User: Which surface does this 89-residue minibinder cover on its target, a restriction endonuclease type IV Mrr domain-containing protein from the Asgard group?

Target: MVQRRSIVYLSTDNDDGNDLYQLAYSFFKEMGFEIKEQITLIGTSGKRYQFDMAIKTNFDDLEINEVLVKIINWKRAVGVDRLIRLERILNDLQNRKGLVISNSFSEPAIKFAKKHGLITYQREHLHPLSD

Starting binder: MSREERLEREREREIEEIAREYERLYRRAKKYPEAAKDLRMPFLVLFSEIANFNPLNPLDGNLEKFKRSIRRLRRGVDRVEEEERRRRQ

Predicted complex (target, then binder):
Amino acid sequence: MVQRRSIVYLSTDNDDGNDLYQLAYSFFKEMGFEIKEQITLIGTSGKRYQFDMAIKTNFDDLEINEVLVKIINWKRAVGVDRLIRLERILNDLQNRKGLVISNSFSEPAIKFAKKHGLITYQREHLHPLSD
Amino acid sequence: MSREERLEREREREIEEIAREYERLYRRAKKYPEAAKDLRMPFLVLFSEIANFNPLNPLDGNLEKFKRSIRRLRRGVDRVEEEERRRRQ
Repeated sequence: MVQRRSIVYLSTDNDDGNDLYQLAYSFFKEMGFEIKEQITLIGTSGKRYQFDMAIKTNFDDLEINEVLVKIINWKRAVGVDRLIRLERILNDLQNRKGLVISNSFSEPAIKFAKKHGLITYQREHLHPLSD
Repeated sequence: MSREERLEREREREIEEIAREYERLYRRAKKYPEAAKDLRMPFLVLFSEIANFNPLNPLDGNLEKFKRSIRRLRRGVDRVEEEERRRRQ
């Protein structure tokens, strides 16, 4: 019997003292991603950019399905200005795919992310679907 | 109940059905972690979209986008299961 609660309405309070970084790492690992931590990349501009993780499904030697992960562990909601900056960075990295994790996002930030193809996750969404 | 409230409840029910189908597909795909490796990224993206859907916000669009994404994902899972069945013969 399929449970009535959906993924959208599953809210788990992860205020048990776990760091947002560790919650994200566990979530991606349980989904089966290969994780590289503390990635530094050089953009076409020559600027250096740091990401908390790069996650990929490294099962296709000819194609890299890679997402660059930035974790913003703020108590306040992440606003659109930070996502605009991230999009500029990703463009300088030849339009790589980005994923942003925070405790919360402002509604304008979520709207911006949807429009610009940024993947967003909030702390409450970082729980495994596994048994 | 107002028309707006009725539409919100309908959207909420629809997204719940989509989320349940997502969970079923995810559990099926997990049985074949190597064969389903190319589906992990689609699962990651769709979950984020479902989680960020606000049924109270009419500007979040209609649910046909999610239904199309679910159908595409189901076809991918069906293909993985079919391929695994053939490999074991």

Advisor: It covers a largely hydrophobic patch formed by target F28, M31, F33, V67, L99, I119 and Y121, and reaches out to F59, K114, H125 and L129. The binder's second helix makes most of the contacts, with additions from its first helix and a loop. All structures and binding outcomes here are computational estimates, and none has been measured. Each candidate is built on and compared with the incumbent, the best binder so far.

User: Does the binder mutation I50->V hurt binding?

Advisor: No, predicted binding is essentially unchanged. Binder I50, in the second helix, only grazes target V8, and the shorter valine has no lasting contact, so there seems little to lose. The starting design remains the incumbent.

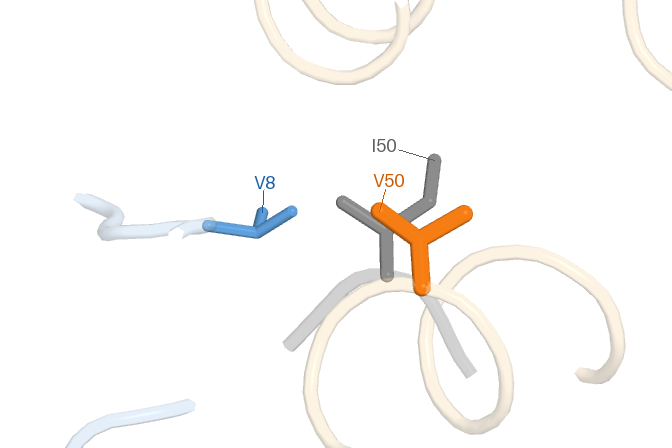
I50->V beside target V8, with the old side chain gray, the new one orange and target residues blue. In every panel, a dashed line is a polar contact in that particular model; the text counts only contacts that most of the models share.

User: How do K37->Y and R40->H change affinity?

Advisor: They are predicted to lower it sharply, so neither is kept. In the second helix, binder K37 rests against target F59, while R40 lies over target G32 and F33 and hydrogen-bonds to the backbone of M31 and G32. The candidate has no reliable bound arrangement. Histidine may lack arginine's reach, but either mutation could be responsible.

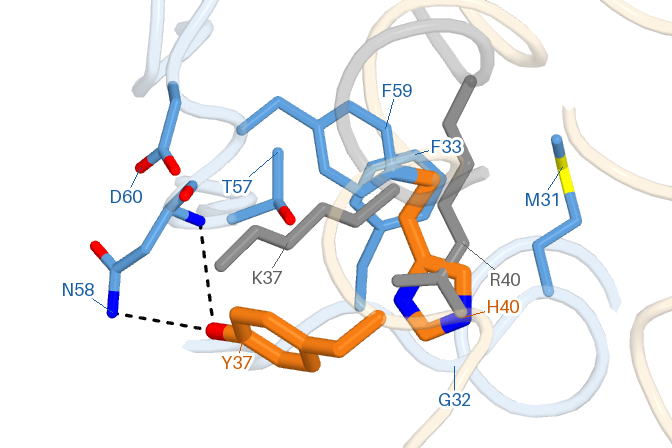
K37->Y and R40->H near target M31, G32, F33 and F59.

User: Would a candidate with A19->L and F53->M be preferred over the incumbent?

Advisor: No, the incumbent is predicted to bind far better. Binder A19, in the first helix, only brushes target I7, and loop residue F53 has no persistent contact, yet the candidate cannot be placed with confidence. The contacts do not explain this; the binder's own packing may be disturbed.

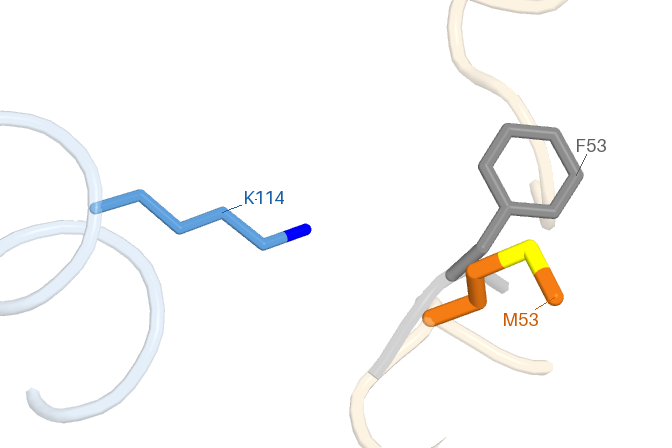
F53->M with target K114.

User: Should E34->P be avoided?

Advisor: Not necessarily; it is predicted to be neutral. Neither residue holds a target contact from this binder loop, which apparently accepts proline's restricted backbone. The incumbent stays.

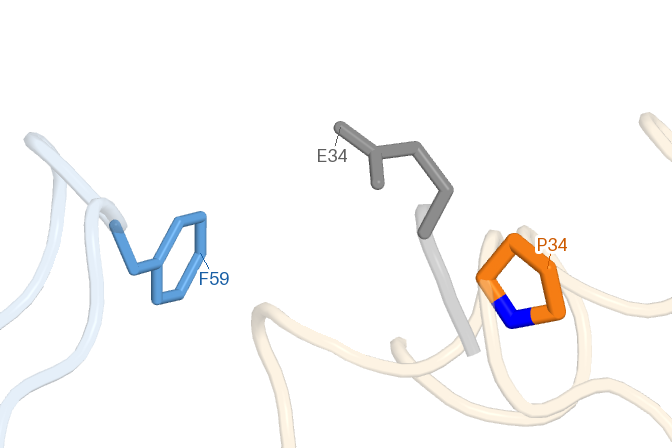
E34->P with target F59.

User: Is binding gained or reduced with E34->G and M41->E?

Advisor: Greatly reduced in the prediction, so both are dropped. Binder E34 makes no stable contact, but M41, in the second helix, nestles against target F33 and V67. No dependable complex emerges for the candidate. Burying a charge against those nonpolar residues is the likelier cause, though glycine could also loosen the loop.

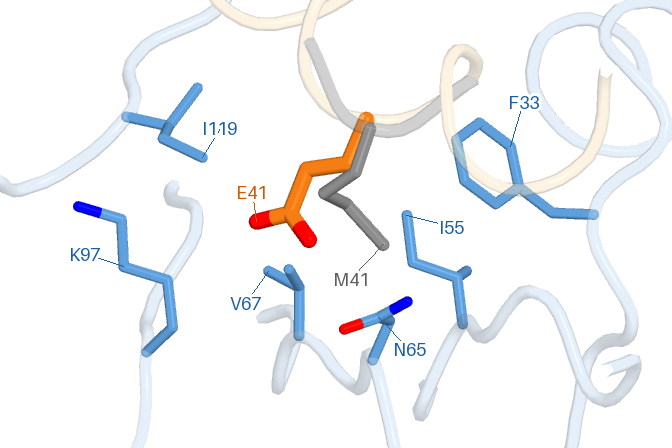
M41->E, laid onto the incumbent's pose, near target F33, I55, V67 and I119.

User: Do E16->Q and D38->G hurt binding?

Advisor: No, they are predicted to help greatly, and this candidate becomes the incumbent. Binder position 16, in the first helix, has no sustained contact either way. D38, in the second helix, also has none, while glycine there lightly touches target F59 and L62. Removing a charged side chain may let that part of the target settle closer, but neither mutation is tested alone.

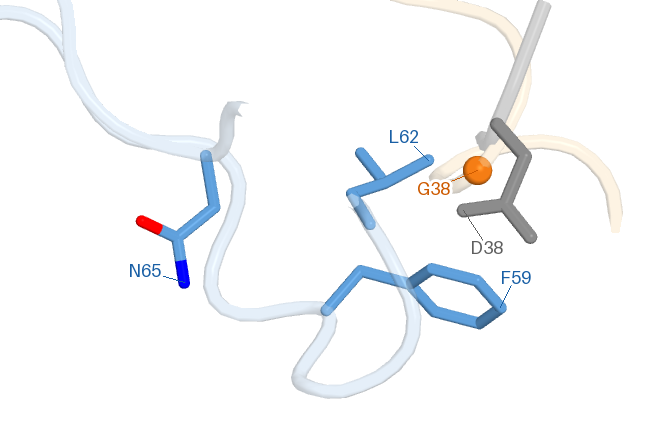
D38->G near target F59, L62 and N65.

User: How do F47->Q and S48->N change affinity?

Advisor: Computed affinity falls steeply, and the incumbent stands. In the second helix, binder F47 lies against target Y121 and H125, whereas glutamine meets F27 and Y121. Asparagine keeps serine's hydrogen bond to the target T120 backbone and adds contact with I119, but binder L44 loses target F28. The larger residue at 48 might unseat the helix, though glutamine could share the blame.

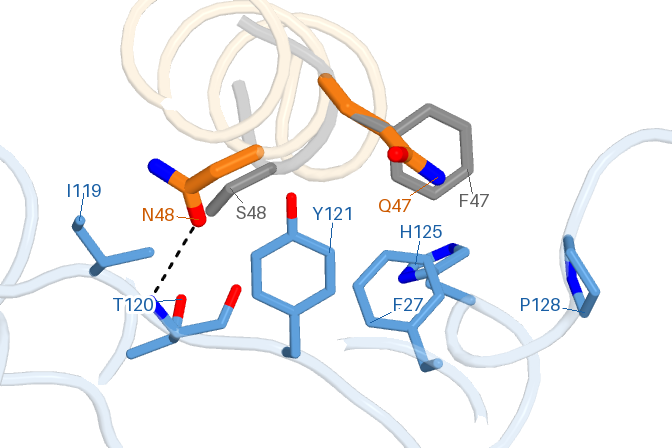
F47->Q and S48->N near target F27, I119, T120, Y121 and H125.

User: Would L44->K with L56->F be preferred for engaging the target?

Advisor: No, the incumbent is expected to bind far better. Binder L44, midway along the second helix, sits among target F28, M31, F33, L99 and Y121, while loop residue L56 has no regular partner. The candidate finds no convincing placement. A lysine charge in that hydrophobic pocket is the plausible cause, although the pair does not isolate it.

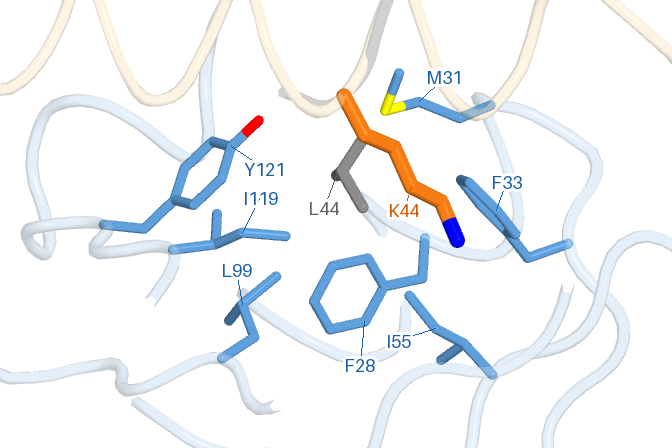
L44->K, laid onto the incumbent's pose, among target F28, M31, F33, L99 and Y121.

User: Should I15->F with L44->M be avoided?

Advisor: Yes, modelled binding drops a long way. Methionine still occupies the pocket, trading target M31 for I55, and binder Y26 also loses target M31. Binder position 15, in the first helix, has no lasting contact before or after. Leucine's branched shape may fit better, or the bulky phenylalanine may shift the binder's helices.

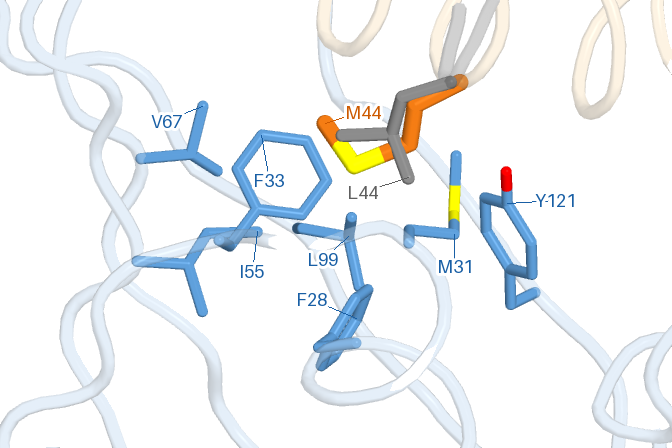
L44->M among target F28, M31, F33, I55, L99 and Y121.

User: Is binding gained or reduced with Y26->D and N54->Y?

Advisor: Predicted binding is much reduced, and both are discarded. Binder Y26, in the first helix, hydrogen-bonds to target E30 and leans on M31 and L129; loop residue N54 skims target E107. Neither replacement keeps a contact. The binder also shifts, breaking its R40 and N52 hydrogen bonds to target G32 and K114, respectively. Aspartate may be too short and repelled by target E30, though the other mutation could contribute.

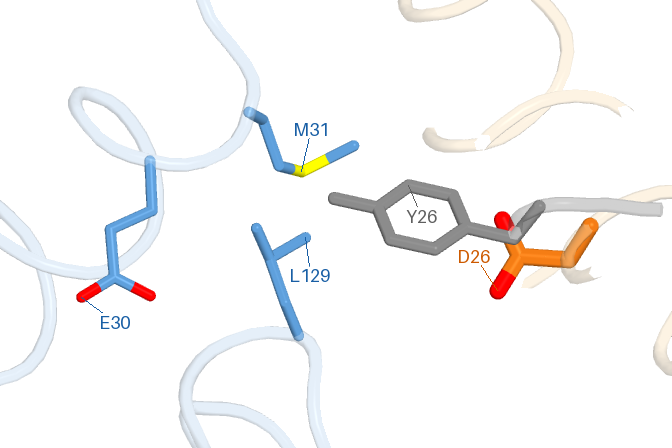
Y26->D near target E30, M31 and L129.

User: Does L56->K hurt binding?

Advisor: No, it improves predicted binding and joins the incumbent. Neither residue at this binder loop position makes a steady target contact, so contacts do not explain the gain. Lysine may simply suit a solvent-facing site better.

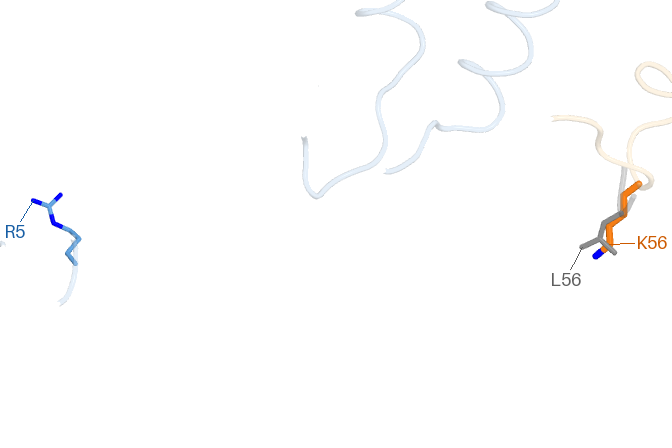
L56->K with target R5.

User: How do R40->L and N54->Q change affinity?

Advisor: They are expected to leave it about the same, so the incumbent stays. Leucine gives up arginine's hydrogen bond to the target G32 backbone but spreads across M31, G32, F33 and T57. In the loop, glutamine swaps a hydrogen bond to target E107 for glancing contacts. Broader packing may offset the lost polar interactions.

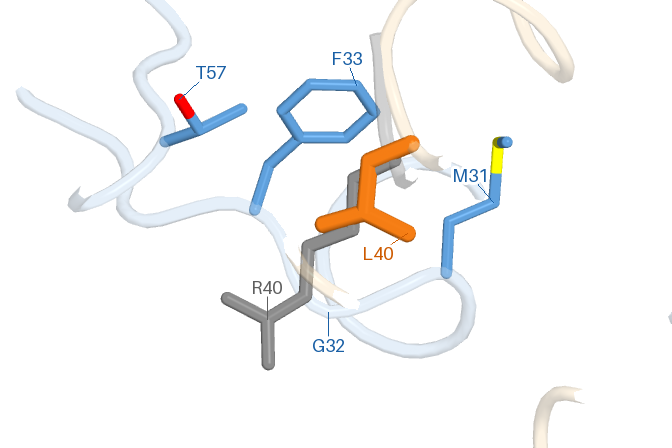
R40->L against target M31, G32, F33 and T57.

User: Would the R40->V candidate be preferred over the incumbent?

Advisor: No, the incumbent's predicted binding is far better. Arginine covers target G32 and F33, whereas valine yields no trustworthy complex. Since leucine appears tolerated, lost charge alone is an unlikely explanation. Valine may be too short, and its branching next to the backbone is less favorable in a helix.

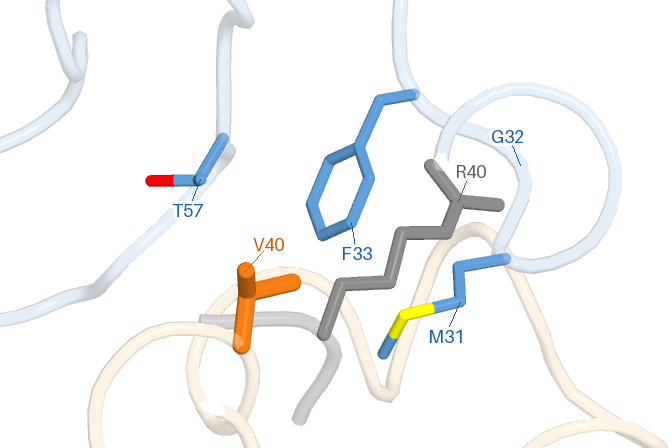
R40->V with target M31, G32, F33 and T57.

User: Should F47->G with N62->E be avoided?

Advisor: No, the pair boosts predicted binding and is carried forward. In this incumbent, binder F47 contacts target F27, Y121, H125 and L129; glycine merely brushes Y121. Position 62, in the third helix, goes from no regular contact to a salt bridge with target K114, replacing the one from binder D60. Binder S48 also gains a backbone hydrogen bond to target Y121, and binder L59 settles against target K114. The new charge pairing or closer seating of the helix could explain the gain, but their shares are unknown.

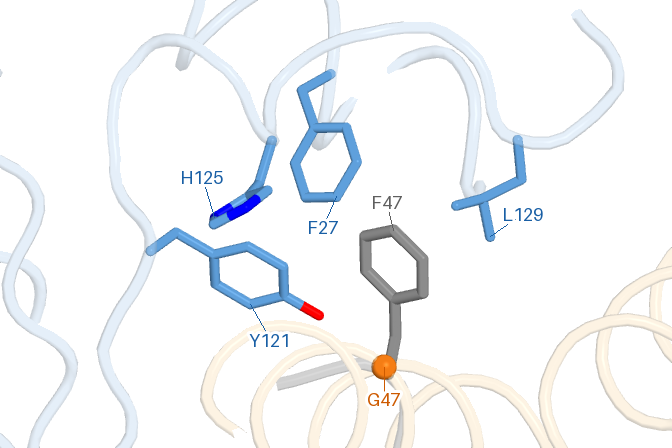
F47->G near target F27, Y121, H125 and L129.

User: Is binding gained or reduced with S48->A and A51->G?

Advisor: Neither; computed binding is about unchanged, and the incumbent stays. Both sit in the second helix. Alanine loses serine's hydrogen bond to the target T120 backbone but keeps its backbone bond and packing with Y121. Glycine retains only a trace of the contact with target H125. The serine hydroxyl therefore looks dispensable here.

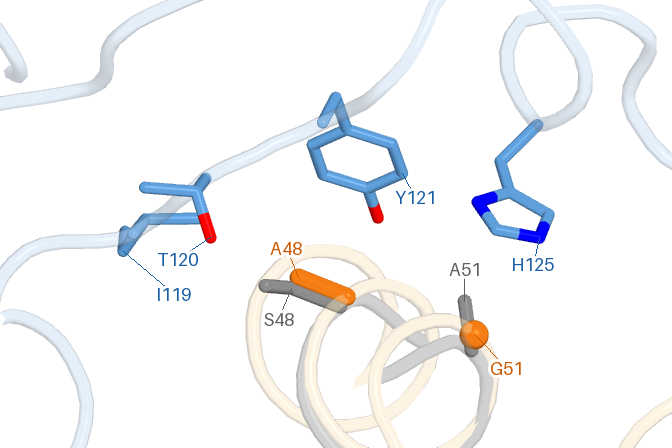
S48->A and A51->G near target I119, T120, Y121 and H125.

User: Does L44->T hurt binding?

Advisor: Yes, it weakens predicted binding, so leucine stays. Threonine keeps target F33 and Y121, including the backbone hydrogen bond, but no longer reaches F28, M31 or L99. As a single mutation, it suggests that a smaller, more polar side chain underfills this pocket.

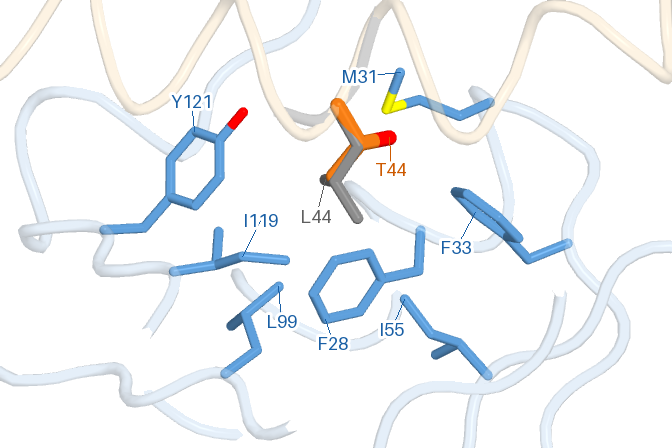
L44->T among target F28, M31, F33, L99 and Y121.

User: How does A51->H change affinity?

Advisor: It probably leaves it unchanged, going by the prediction, and is not adopted. Histidine rests against target H125 as alanine does, while binder N52 loses its hydrogen bond to the target T120 backbone. This site seems to have room for a larger side chain without rewarding it.

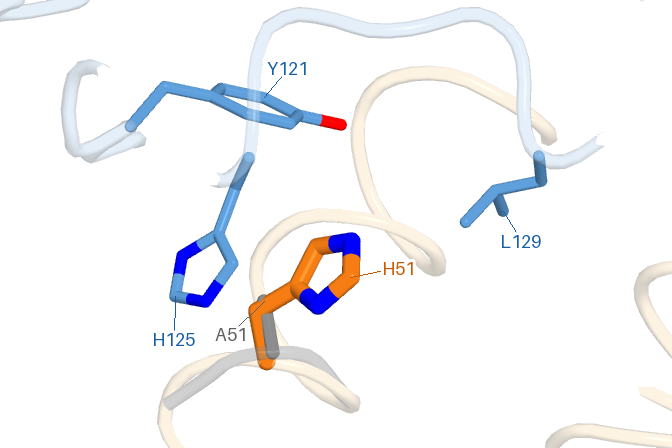
A51->H near target Y121, H125 and L129.

User: Would R40->L with N57->R be preferred over the incumbent?

Advisor: No; neither design is predicted to bind better, so the incumbent remains. Leucine again trades a hydrogen bond for wider packing on target M31, G32, F33 and T57. In the binder loop, N57 grazes target K111, whereas arginine forms a salt bridge with target E107. Binder K37 exchanges contacts with target T57 and N58 for a salt bridge to target E34. These gains and losses may cancel.

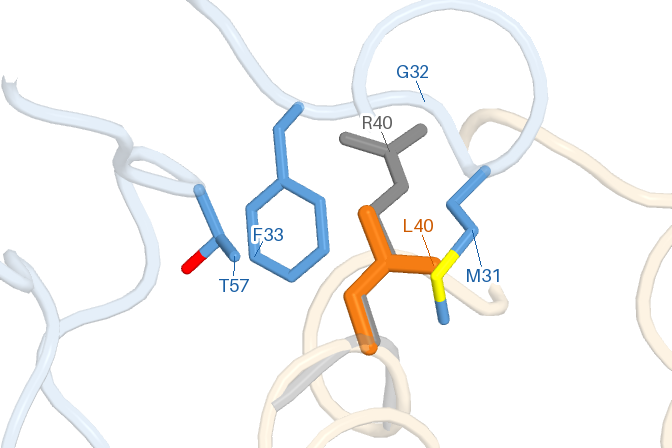
R40->L beside target M31, G32, F33 and T57.

User: Which design is best overall, and what does this target want from a binder?

Advisor: The best carries E16->Q, D38->G, F47->G, L56->K and N62->E. It is predicted to bind far better than the start, with a confidently modelled interface.

Best binder: MSREERLEREREREIQEIAREYERLYRRAKKYPEAAKGLRMPFLVLGSEIANFNPKNPLDGELEKFKRSIRRLRRGVDRVEEEERRRRQ

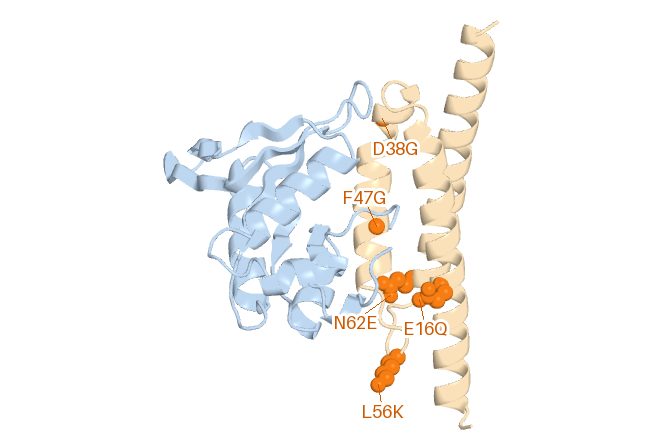
The whole final complex, with the target pale blue, the binder pale orange and side chains that differ from the start as orange spheres.

The predictions favor a hydrophobic center on the binder's second helix: leucine at 44 in the pocket of target F28, M31, F33, L99 and Y121, flanked by binder M41 and V45. Position 40 appears to need reach across target G32 and F33, which arginine or leucine supplies. From the first helix, binder Y22 and Y26 cover target L129, with Y26 also reaching target M31.

Polar contacts surround that center. Binder S48 and N52 hydrogen-bond to the target strand at T120 and Y121, though alanine appears acceptable at 48. Binder K30 pairs with target E30, and binder E62 with target K114. Lysine is favored over leucine at 56. Glycines at 38 and 47 and glutamate at 62 belong to favored pairs, so their individual value is uncertain.

The predictions argue against valine at 40 and threonine at 44. With less certainty, because the mutations come in pairs, they also disfavor charges at 41 or 44, methionine at 44, aspartate at 26, and the combinations K37->Y with R40->H, F47->Q with S48->N, and A19->L with F53->M.